The target is a DUF2958 domain-containing protein from Bacteroidota.

Target sequence: MKLYTQAQYEQLIKNGQNRGKDHYPVIKLFMPGTGCTWLITELDPEEPDLAFGLCDLGMGFPELGYVSLDEISSVKTRWGLGVERDLHFEAKYPISVYASAARSRDCITEDDTILSRFLKKKPPGCTPS

Starting antibody Fv, with its heavy chain (HC) and light chain (LC) each numbered sequentially: VH: QVQLQQSGADLVRPGASVKLSCTASGFPFTSFFMHWVKQRPEQGLEWIGRILMYNGKTKYAPKFQDKATLTADTSSNTAYLQLSSLTSEDTAVYYCGRGHGFRSWGQGTTLTVSS VL: DIVMTQSQKLMSTSVGDRVSITCKASQIVNTEVAWYQQKPGQSPKPLIYLTSLRHTGVPDRFTGSGSGTDFTLTINNVQSDDLADYFCLQNYELPYTFGAGTKLELK

The predicted pose of the binder on its target:
């Protein structure tokens, strides 16, 4: 299964060359029939198998971190399904928004009404509209 | 929830080597970094290095390049820190930490190097 | 090596106060800064990573901010349980480096 297009790969590598910026997710990966979802922002330029993103393993603690694309691709469910790329995913927010929303929900969410609550805020007492 | 269990306190003589362990449980993949950190009261926290549990690739702080060796056993999800040519400067508490931002910390292993 | 400077070695406070602990990097680290709490005899407890993201179980009264070289951990409504040492870490560039720590104590 190809997990990214050439254009996505180039963007992921470019993001990996500029670590610590609040990048938008480039690809969404998931394992059908499970709660596993990954929103990937970066590939390591020196080791492109190593991805960085928001990782939700269906265990109630989504976290930003690293993942080996080879490892997650090597796993099959008991129904023989492996990791797939969501062909219709288009990120609308930077990764920090997805991460904050996921922490509040104990899972990754793509619900705009939830995500919009976590757009960058002014000092305490201010709310974005 | 990921838990990190470290090996017990150790008392060793100068010139020896020691191998400390850190076992992760509660995480179904090996695609995470295990970091090692040294703590002494006067020197604070010092990052020793990291190992990617999945493939055993390592990075070290230059200060520890010739002192520390990191290895991993994926079958038991255990990382190891080997310290060689021990001196009194190696007396410290050693922590393992998992993942980006050190999301989990082990309980620490006290190493005492004494003649 | 990137030096992480916590200029405040000791801060005295009262329950209910708002305190800000600062950490300055010797060069740009983007947002790759984390904060830890450590009490005597315990391992560090993670609070904040990527400058402003709270770890699971960390109360909302702990907030992180900053970018580039200047970073702040803010504790609102300080409680007696918050009396501890606080360390910053940069994990942007190898070797990763910690600040020397800030001890928070009661007046």
């Amino acid at each position: 299964m190809k997990l990214y297009t050439q254009a996505q790969y180039e963007q992921l590598i470019k993001n990996g060359q500029n670590r610590g910026k609040d990048h938008y997710p480039v690809i969404k990966l998931f394992m059908p029939g499970t709660g596993c979802t990954w929103l990937i922002t970066e590939l390591d330029p020196e080791e492109p198998d190593l991805a960085f993103g928001l990782c939700d393993l269906g265990m109630g603690f989504p976290e930003l971190g690293y993942v080996s694309l080879d490892e997650i691709s090597s796993v099959k469910t008991r129904w023989g399904l492996g990791v797939e790329r969501d062909l219709h995913f288009e990120a609308k927010y930077p990764i920090s928004v997805y991460a904050s929303a996921a922490r509040s929900r104990d899972c990754i969410t793509e619900d705009d009404t939830i995500l919009s609550r976590f757009l960058k805020k002014k000092p305490p007492g201010c709310t974005p509209s | 929830q990921v838990q990190l269990q470290q090996s017990g306190a150790d008392l060793v003589r100068p010139g020896a080597s020691v191998k400390l362990s850190c076992t992760a449980s509660g995480f179904p993949f090996t695609s995470f970094f295990m970091h090692w950190v040294k703590q002494r009261p006067e020197q604070g926290l010092e990052w020793i290095g990291r190992i990617l549990m999945y493939n055993g690739k390592t990075k070290y702080a230059p200060k520890f390049q010739d002192k520390a060796t990191l290895t991993a056993d994926t079958s038991s999800n255990t990382a190891y820190l080997q310290l060689s040519s021990l001196t009194s400067e190696d007396t410290a508490v050693y922590y393992c930490g998992r993942g980006h931002g050190f999301r989990s910390w082990g309980q620490g292993t006290t190493l005492t190097v004494s003649s | 090596d990137i030096v992480m400077t916590q200029s405040q070695k000791l801060m005295s406070t009262s329950v209910g106060d708002r305190v800000s602990i600062t950490c300055k990097a010797s060069q740009i680290v983007n947002t790759e800064v984390a904060w830890y709490q450590q009490k005597p005899g315990q391992s560090p407890k993670p609070l904040i990573y990527l400058t402003s993201l709270r770890h699971t179980g960390v109360p909302d009264r702990f907030t992180g901010s900053g970018s580039g070289t200047d970073f702040t951990l803010t504790i609102n409504n300080v409680q007696s349980d918050d009396l501890a040492d606080y360390f910053c870490l940069q994990n942007y560039e190898l070797p990763y480096t910690f600040g020397a720590g800030t001890k928070l104590e009661l007046k």

All structures and binding outcomes here are computational predictions, and none comes from an assay.

## Mutant 1

Would T to S at HC position 30, with R to Q at LC position 54, leave predicted binding any different from that of the starting design, our first reference?

Yes, the mutant is predicted to bind more strongly. LC R54 sat close to target R103, positive charge beside positive charge. Neutral Q54 keeps the backbone hydrogen bond and adds a side-chain bond and close contact. HC S30 holds target E71 through its backbone but loses the threonine's side-chain bond. Relief of repulsion is a plausible cause, though neither substitution is tested alone. This mutant becomes the reference.

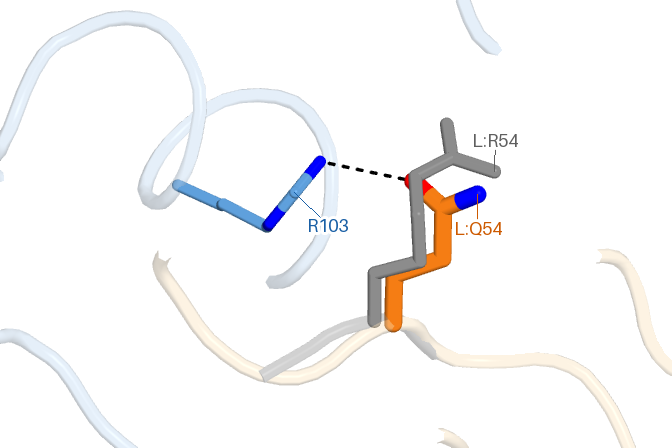
R to Q at LC position 54 beside target R103, with the old side chain gray, the new one orange and the target blue. Throughout, dashed lines are the polar contacts of just the one model drawn; the text counts only contacts that most of the models share.

## Mutant 2

Does the mutant with S to A at LC position 52 show enhanced predicted affinity over the reference?

No, predicted affinity is comparable. Neither side chain at this CDR-L2 position makes steady target contact, so the hydroxyl appears dispensable. Elsewhere, LC Y92 stops resting against target R19. The reference stays.

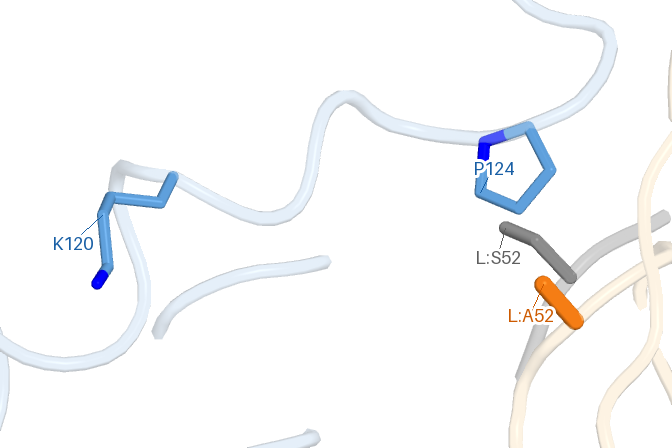
S to A at LC position 52, with target K120 and P124.

## Mutant 3

Would L to Y at LC position 53, with Y to F at LC position 92, be expected to weaken binding?

Yes, weaker binding is predicted. LC L53 touched target S96, and the larger tyrosine also reaches target L64 and A99. LC F92 preserves the backbone bond and contact with target R19. Nothing in these contacts explains the decline, and both substitutions are dropped.

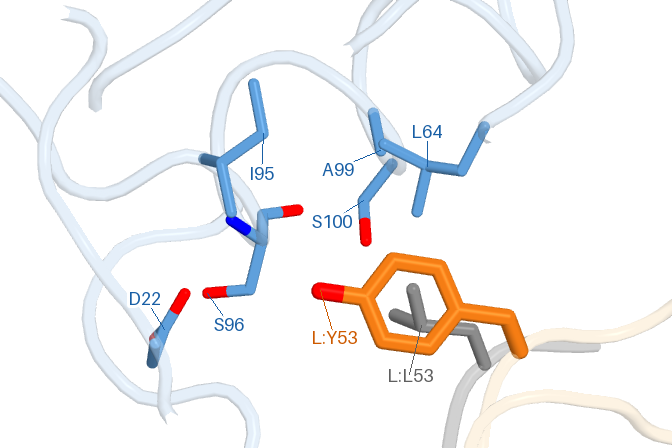
L to Y at LC position 53, with target residues including L64, S96 and A99.

## Mutant 4

Would L to I at LC position 50 change how well the antibody is predicted to bind?

No, predicted binding is essentially unchanged. The leucine only grazed target F52 and L64, whereas the isoleucine sits against both, and LC L53 also gains contact with target L64. The closer hydrophobic fit brings no evident benefit, so the reference stays.

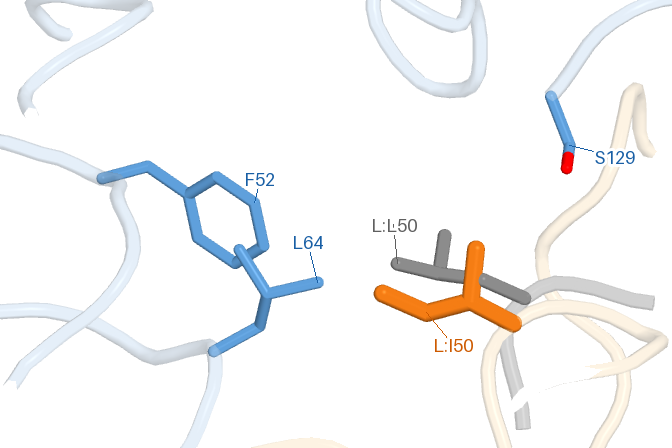
L to I at LC position 50, with target F52, L64 and S129.

## Mutant 5

Does Y to W at LC position 49 enhance predicted affinity over the reference?

No, predicted affinity is greatly diminished. This framework residue lies against target L64 with either ring, so the contacts alone give no explanation. The bulkier indole may fit poorly, or the tyrosine hydroxyl may matter. LC Y49 is kept.

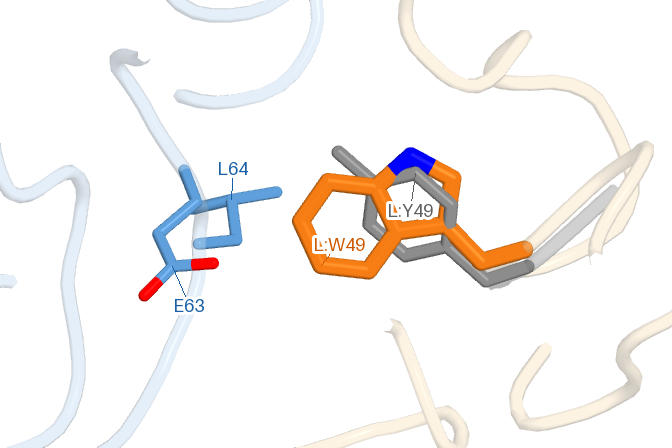
Y to W at LC position 49, with target E63 and L64.

## Mutant 6

Would the mutant with S to F at HC position 31 and N to T at HC position 55 be predicted to bind less well than the reference?

Yes, much weaker binding is expected. HC S31 touched target V67 and S68, and its hydroxyl bonded to target E71 and the S68 backbone. Phenylalanine retains the backbone bond to E71 but cannot make the others. It lies instead against target W38, L57, E71 and I72, apparently crowding HC F29, which loses W38 and E71. HC T55 also gives up the asparagine's hydrogen bond to target E47. Either change could be costly, and neither is kept.

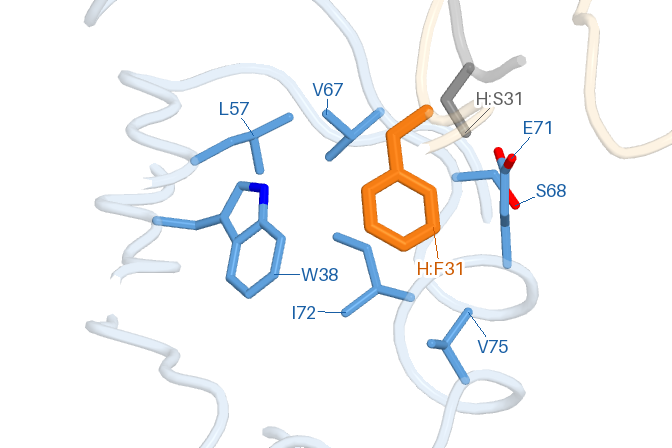
S to F at HC position 31, with target residues including W38, L57, S68, E71 and I72.

## Mutant 7

Would S to T at HC position 30, with E to Y at LC position 32, make any difference to predicted binding?

Yes, the mutant is predicted to bind far more weakly. HC T30 restores its side-chain bond to target E71. LC Y32 lies against target R19 and G20 and bonds to the G20 backbone, but the glutamate's salt bridge with R19 is gone. Losing that charge pair is a likely cause, although the threonine may contribute. The reference stays.

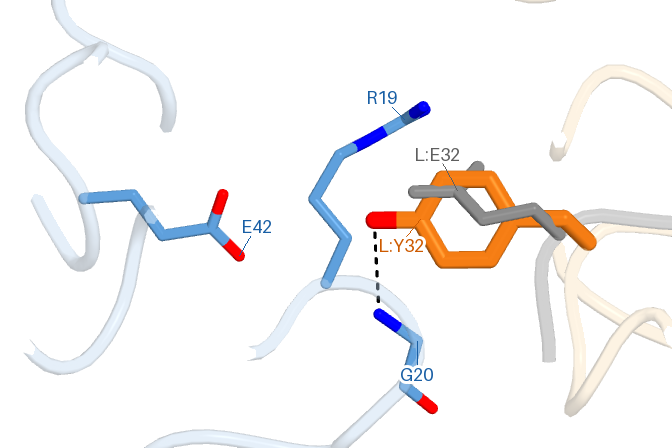
E to Y at LC position 32, with target R19, G20 and E42.

## Mutant 8

Does R to Y at HC position 98, with Q to Y at LC position 54, enhance computed affinity?

No, predicted affinity is diminished. HC R98 in CDR-H3 formed a salt bridge with target E63, whereas the tyrosine has no steady partner. LC Y54 still touches target R103 but lacks the glutamine's hydrogen bonds. Both sites lose polar interactions, so the cost cannot be assigned to either. Both substitutions are dropped.

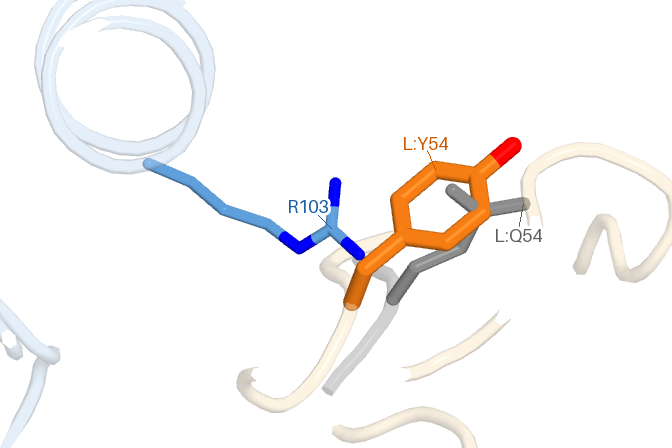
Q to Y at LC position 54, with target R103.

## Mutant 9

Would R to K at HC position 98, together with Y to F at LC position 92, be expected to weaken binding?

Yes, weaker binding is predicted. HC K98 maintains the salt bridge with target E63. LC F92 keeps its backbone bond to target R19 but no longer leans on that residue. This phenylalanine also appeared in mutant 3, which casts suspicion on it, though lysine may simply be an imperfect replacement for arginine. The reference stays.

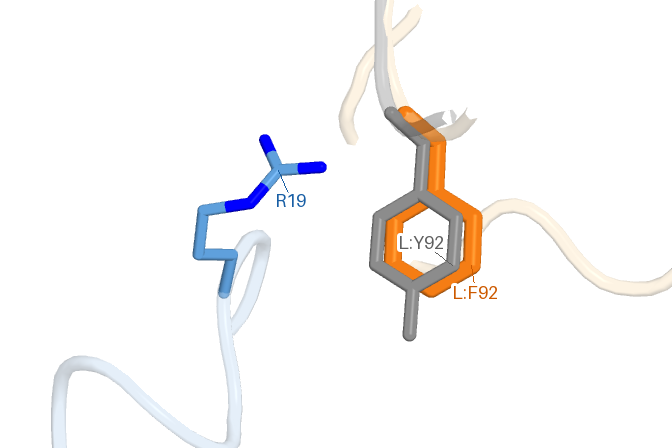
Y to F at LC position 92, with target R19.

## Mutant 10

Would R to L at HC position 103, with Q to W at LC position 54, alter modelled binding?

No, predicted binding is about the same. HC L103 stays against target E63 but loses the arginine's bond to the target L64 backbone. LC W54 retains contact with target R103 without hydrogen bonds, and HC F27 gains contact with target F61. The lost bonds seem dispensable or compensated, which suggests that HC position 98 mattered in mutant 8. Neither substitution is adopted.

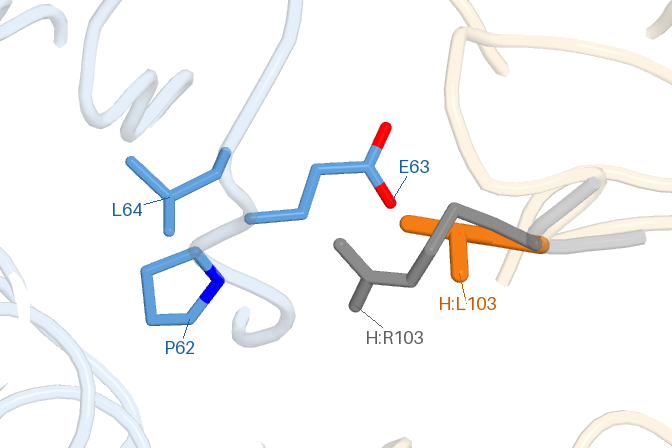
R to L at HC position 103, with target P62, E63 and L64.

## Mutant 11

Does the mutant with G to A at HC position 101 and T to L at LC position 31 show enhanced predicted affinity?

Yes, predicted affinity is enhanced. HC position 101 makes no steady target contact before or after. LC L31 keeps the backbone-to-backbone bond with target G20 while losing the threonine's side-chain bond and contact. The gain is not apparent from these contacts; alanine might stiffen CDR-H3, but that is conjecture. Both substitutions enter the new reference.

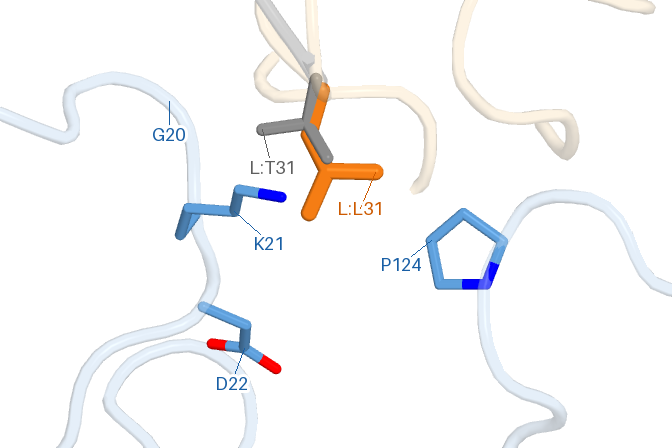
T to L at LC position 31, with target G20, K21, D22 and P124.

## Mutant 12

Would F to A at HC position 29, with L to S at LC position 53, be predicted to weaken binding?

Yes, far weaker binding is expected. HC F29 nestled among target W38, L57, E71 and I72, and alanine reaches none of them. Neighboring CDR-H1 contacts loosen too, including the HC S30 backbone bond to target E71. LC S53 loses the leucine's contact with target S96. Hydrophobic surface is removed at both sites, and either could be responsible. The reference stays.

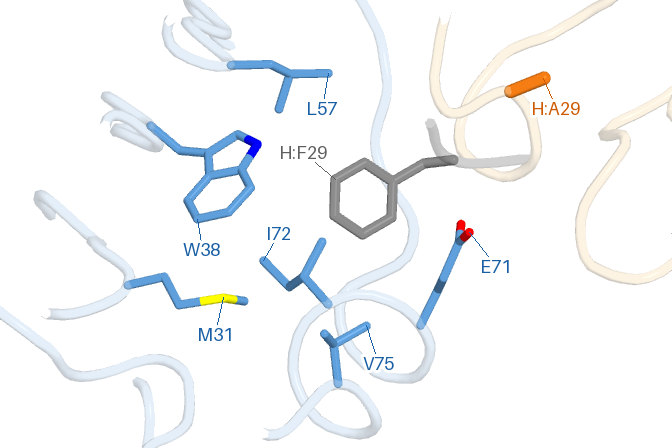
F to A at HC position 29, with target residues including W38, L57, E71 and I72.

## Mutant 13

Would F to S at HC position 29, with N to P at LC position 30, leave predicted binding any different?

No, the mutant is predicted to bind much like the reference. HC S29 trades the ring's contacts for a hydrogen bond to target E71. LC P30 still touches target G20 but loses target K21 and the bond to the R19 backbone. Elsewhere, HC N55 releases target E47. The ring at HC position 29 is therefore not indispensable: the new bond or the proline may compensate, or LC S53 may have driven the previous decline. Neither substitution is kept.

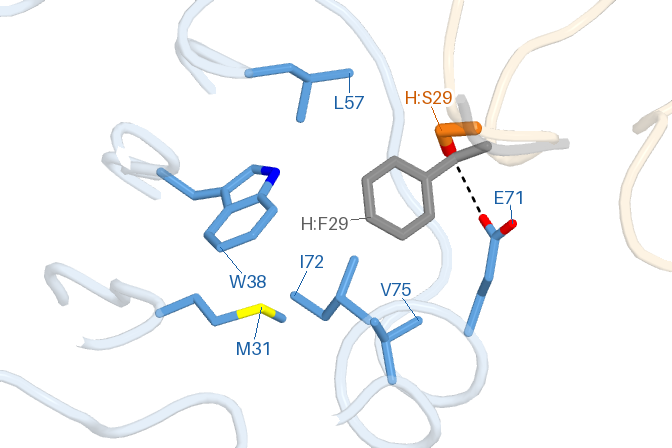
F to S at HC position 29, with target residues including W38, L57, E71 and I72.

## Mutant 14

Does Y to S at HC position 54, with L to H at LC position 31, enhance computed affinity?

No, predicted affinity is sharply diminished. HC Y54 in CDR-H2 lay across target S68 and E71 and hydrogen-bonded to D70, while serine only brushes E71. LC H31 keeps the backbone bond to target G20 and adds a side-chain bond, although LC Q54 loses its backbone bond to target R103. The missing tyrosine is the likelier cause, but it is not isolated. The reference stays.

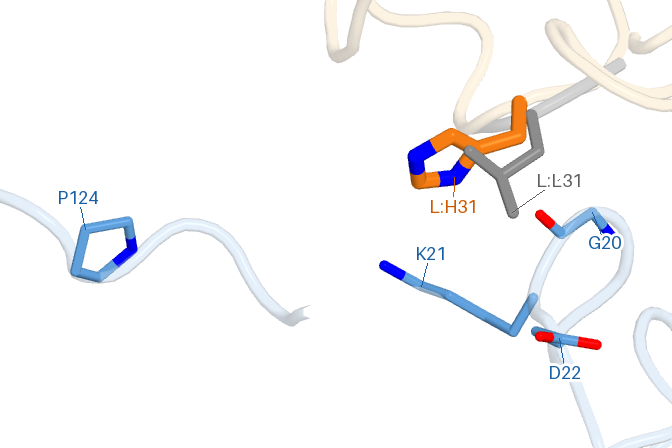
L to H at LC position 31, with target G20, K21, D22 and P124.

## Mutant 15

Would the mutant with L to F at HC position 52 be expected to bind less well than the reference?

No, better binding is predicted. The leucine touched target L50, and the phenylalanine spans both L50 and S68. Nearby, HC Y54 settles against target D70, while HC S31 loses some contact with S68. As the only substitution, the phenylalanine earns the credit, probably because its broad ring covers this strand surface more fully. This mutant becomes the reference.

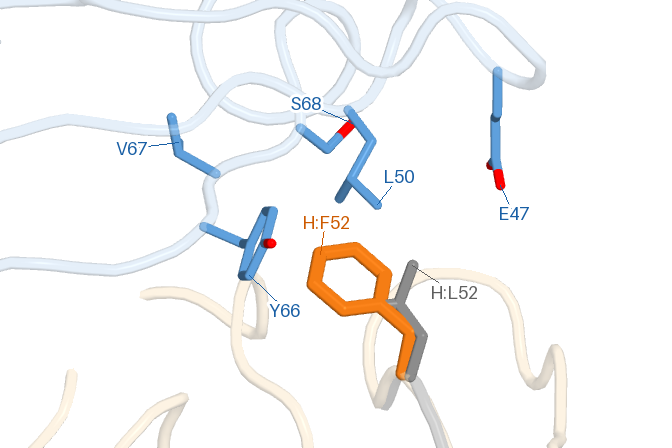
L to F at HC position 52, with target residues including L50, Y66 and S68.

## Mutant 16

Would F to L at HC position 33, with F to P at HC position 52, change modelled binding?

Yes, it is predicted to become much weaker. HC L33 keeps target Y66 but loses L50, and HC P52 has no steady target contact. HC Y54 picks up target L50 but loses its bond to D70, and HC S31 loses its bond to the target S68 backbone. Removing both rings probably uncovers this patch, and proline may also distort CDR-H2. Both substitutions are dropped.

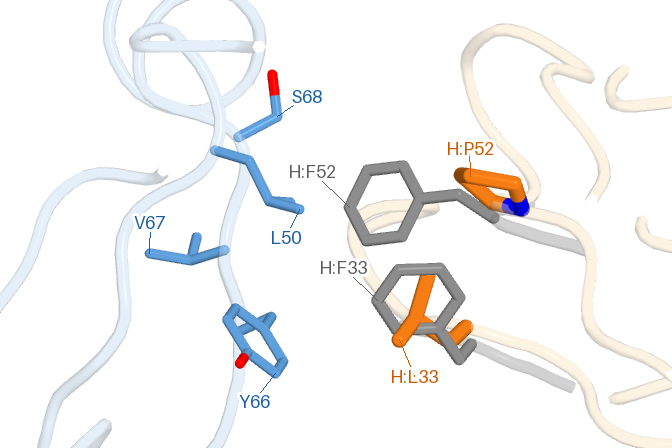
F to L at HC position 33 and F to P at HC position 52, with target L50, Y66, V67 and S68.

## Mutant 17

Does F to V at HC position 33, with Y to F at HC position 54, enhance computed affinity?

No, predicted affinity is greatly diminished. HC V33 reaches neither target L50 nor Y66. HC F54 retains target S68 but loses D70 and E71, having no hydroxyl to bond with D70. Both losses plausibly contribute, and the reference stays.

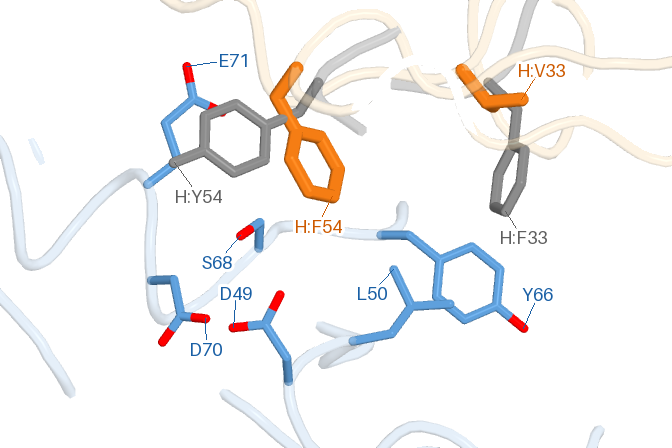
Y to F at HC position 54 and F to V at HC position 33, with target residues including L50, Y66, S68, D70 and E71.

## The final design

Mutant 15 is the best overall, with a confidently modelled interface and predicted binding far stronger than the starting design's. In the HC it carries T to S at position 30, L to F at position 52 and G to A at position 101. In the LC it carries T to L at position 31 and R to Q at position 54.

Final sequence: VH: QVQLQQSGADLVRPGASVKLSCTASGFPFSSFFMHWVKQRPEQGLEWIGRIFMYNGKTKYAPKFQDKATLTADTSSNTAYLQLSSLTSEDTAVYYCGRGHAFRSWGQGTTLTVSS VL: DIVMTQSQKLMSTSVGDRVSITCKASQIVNLEVAWYQQKPGQSPKPLIYLTSLQHTGVPDRFTGSGSGTDFTLTINNVQSDDLADYFCLQNYELPYTFGAGTKLELK

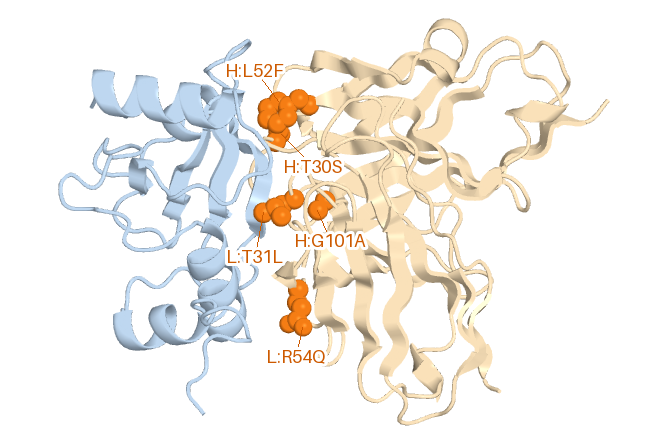
The final complex, with the target pale blue, the antibody pale orange and the side chains that differ from the start as orange spheres.

## What the target wants

The predictions favor aromatic coverage of target L50, Y66 and S68 by HC F33 and F52, with HC Y54 offering a hydroxyl to target D70. They also favor a small hydrogen-bonding residue at HC position 31 for target S68 and E71, and opposite charges where HC R98 meets target E63 and LC E32 meets target R19. Beside target R103, neutral LC Q54 appears preferable to arginine, and tyrosine is favored at LC positions 49 and 92. Most of these preferences are inferred from paired substitutions; only HC F52 and LC Y49 rest on single changes.

The predictions argue against shrinking the rings at HC positions 33, 52 and 54, removing those salt bridges, or adding bulk at HC position 31 or LC position 49. HC F29 covers the hydrophobic patch around target L57 and I72, but serine is tolerated there alongside LC P30. Added contact alone, as at LC positions 50 and 53, does not ensure better predicted binding.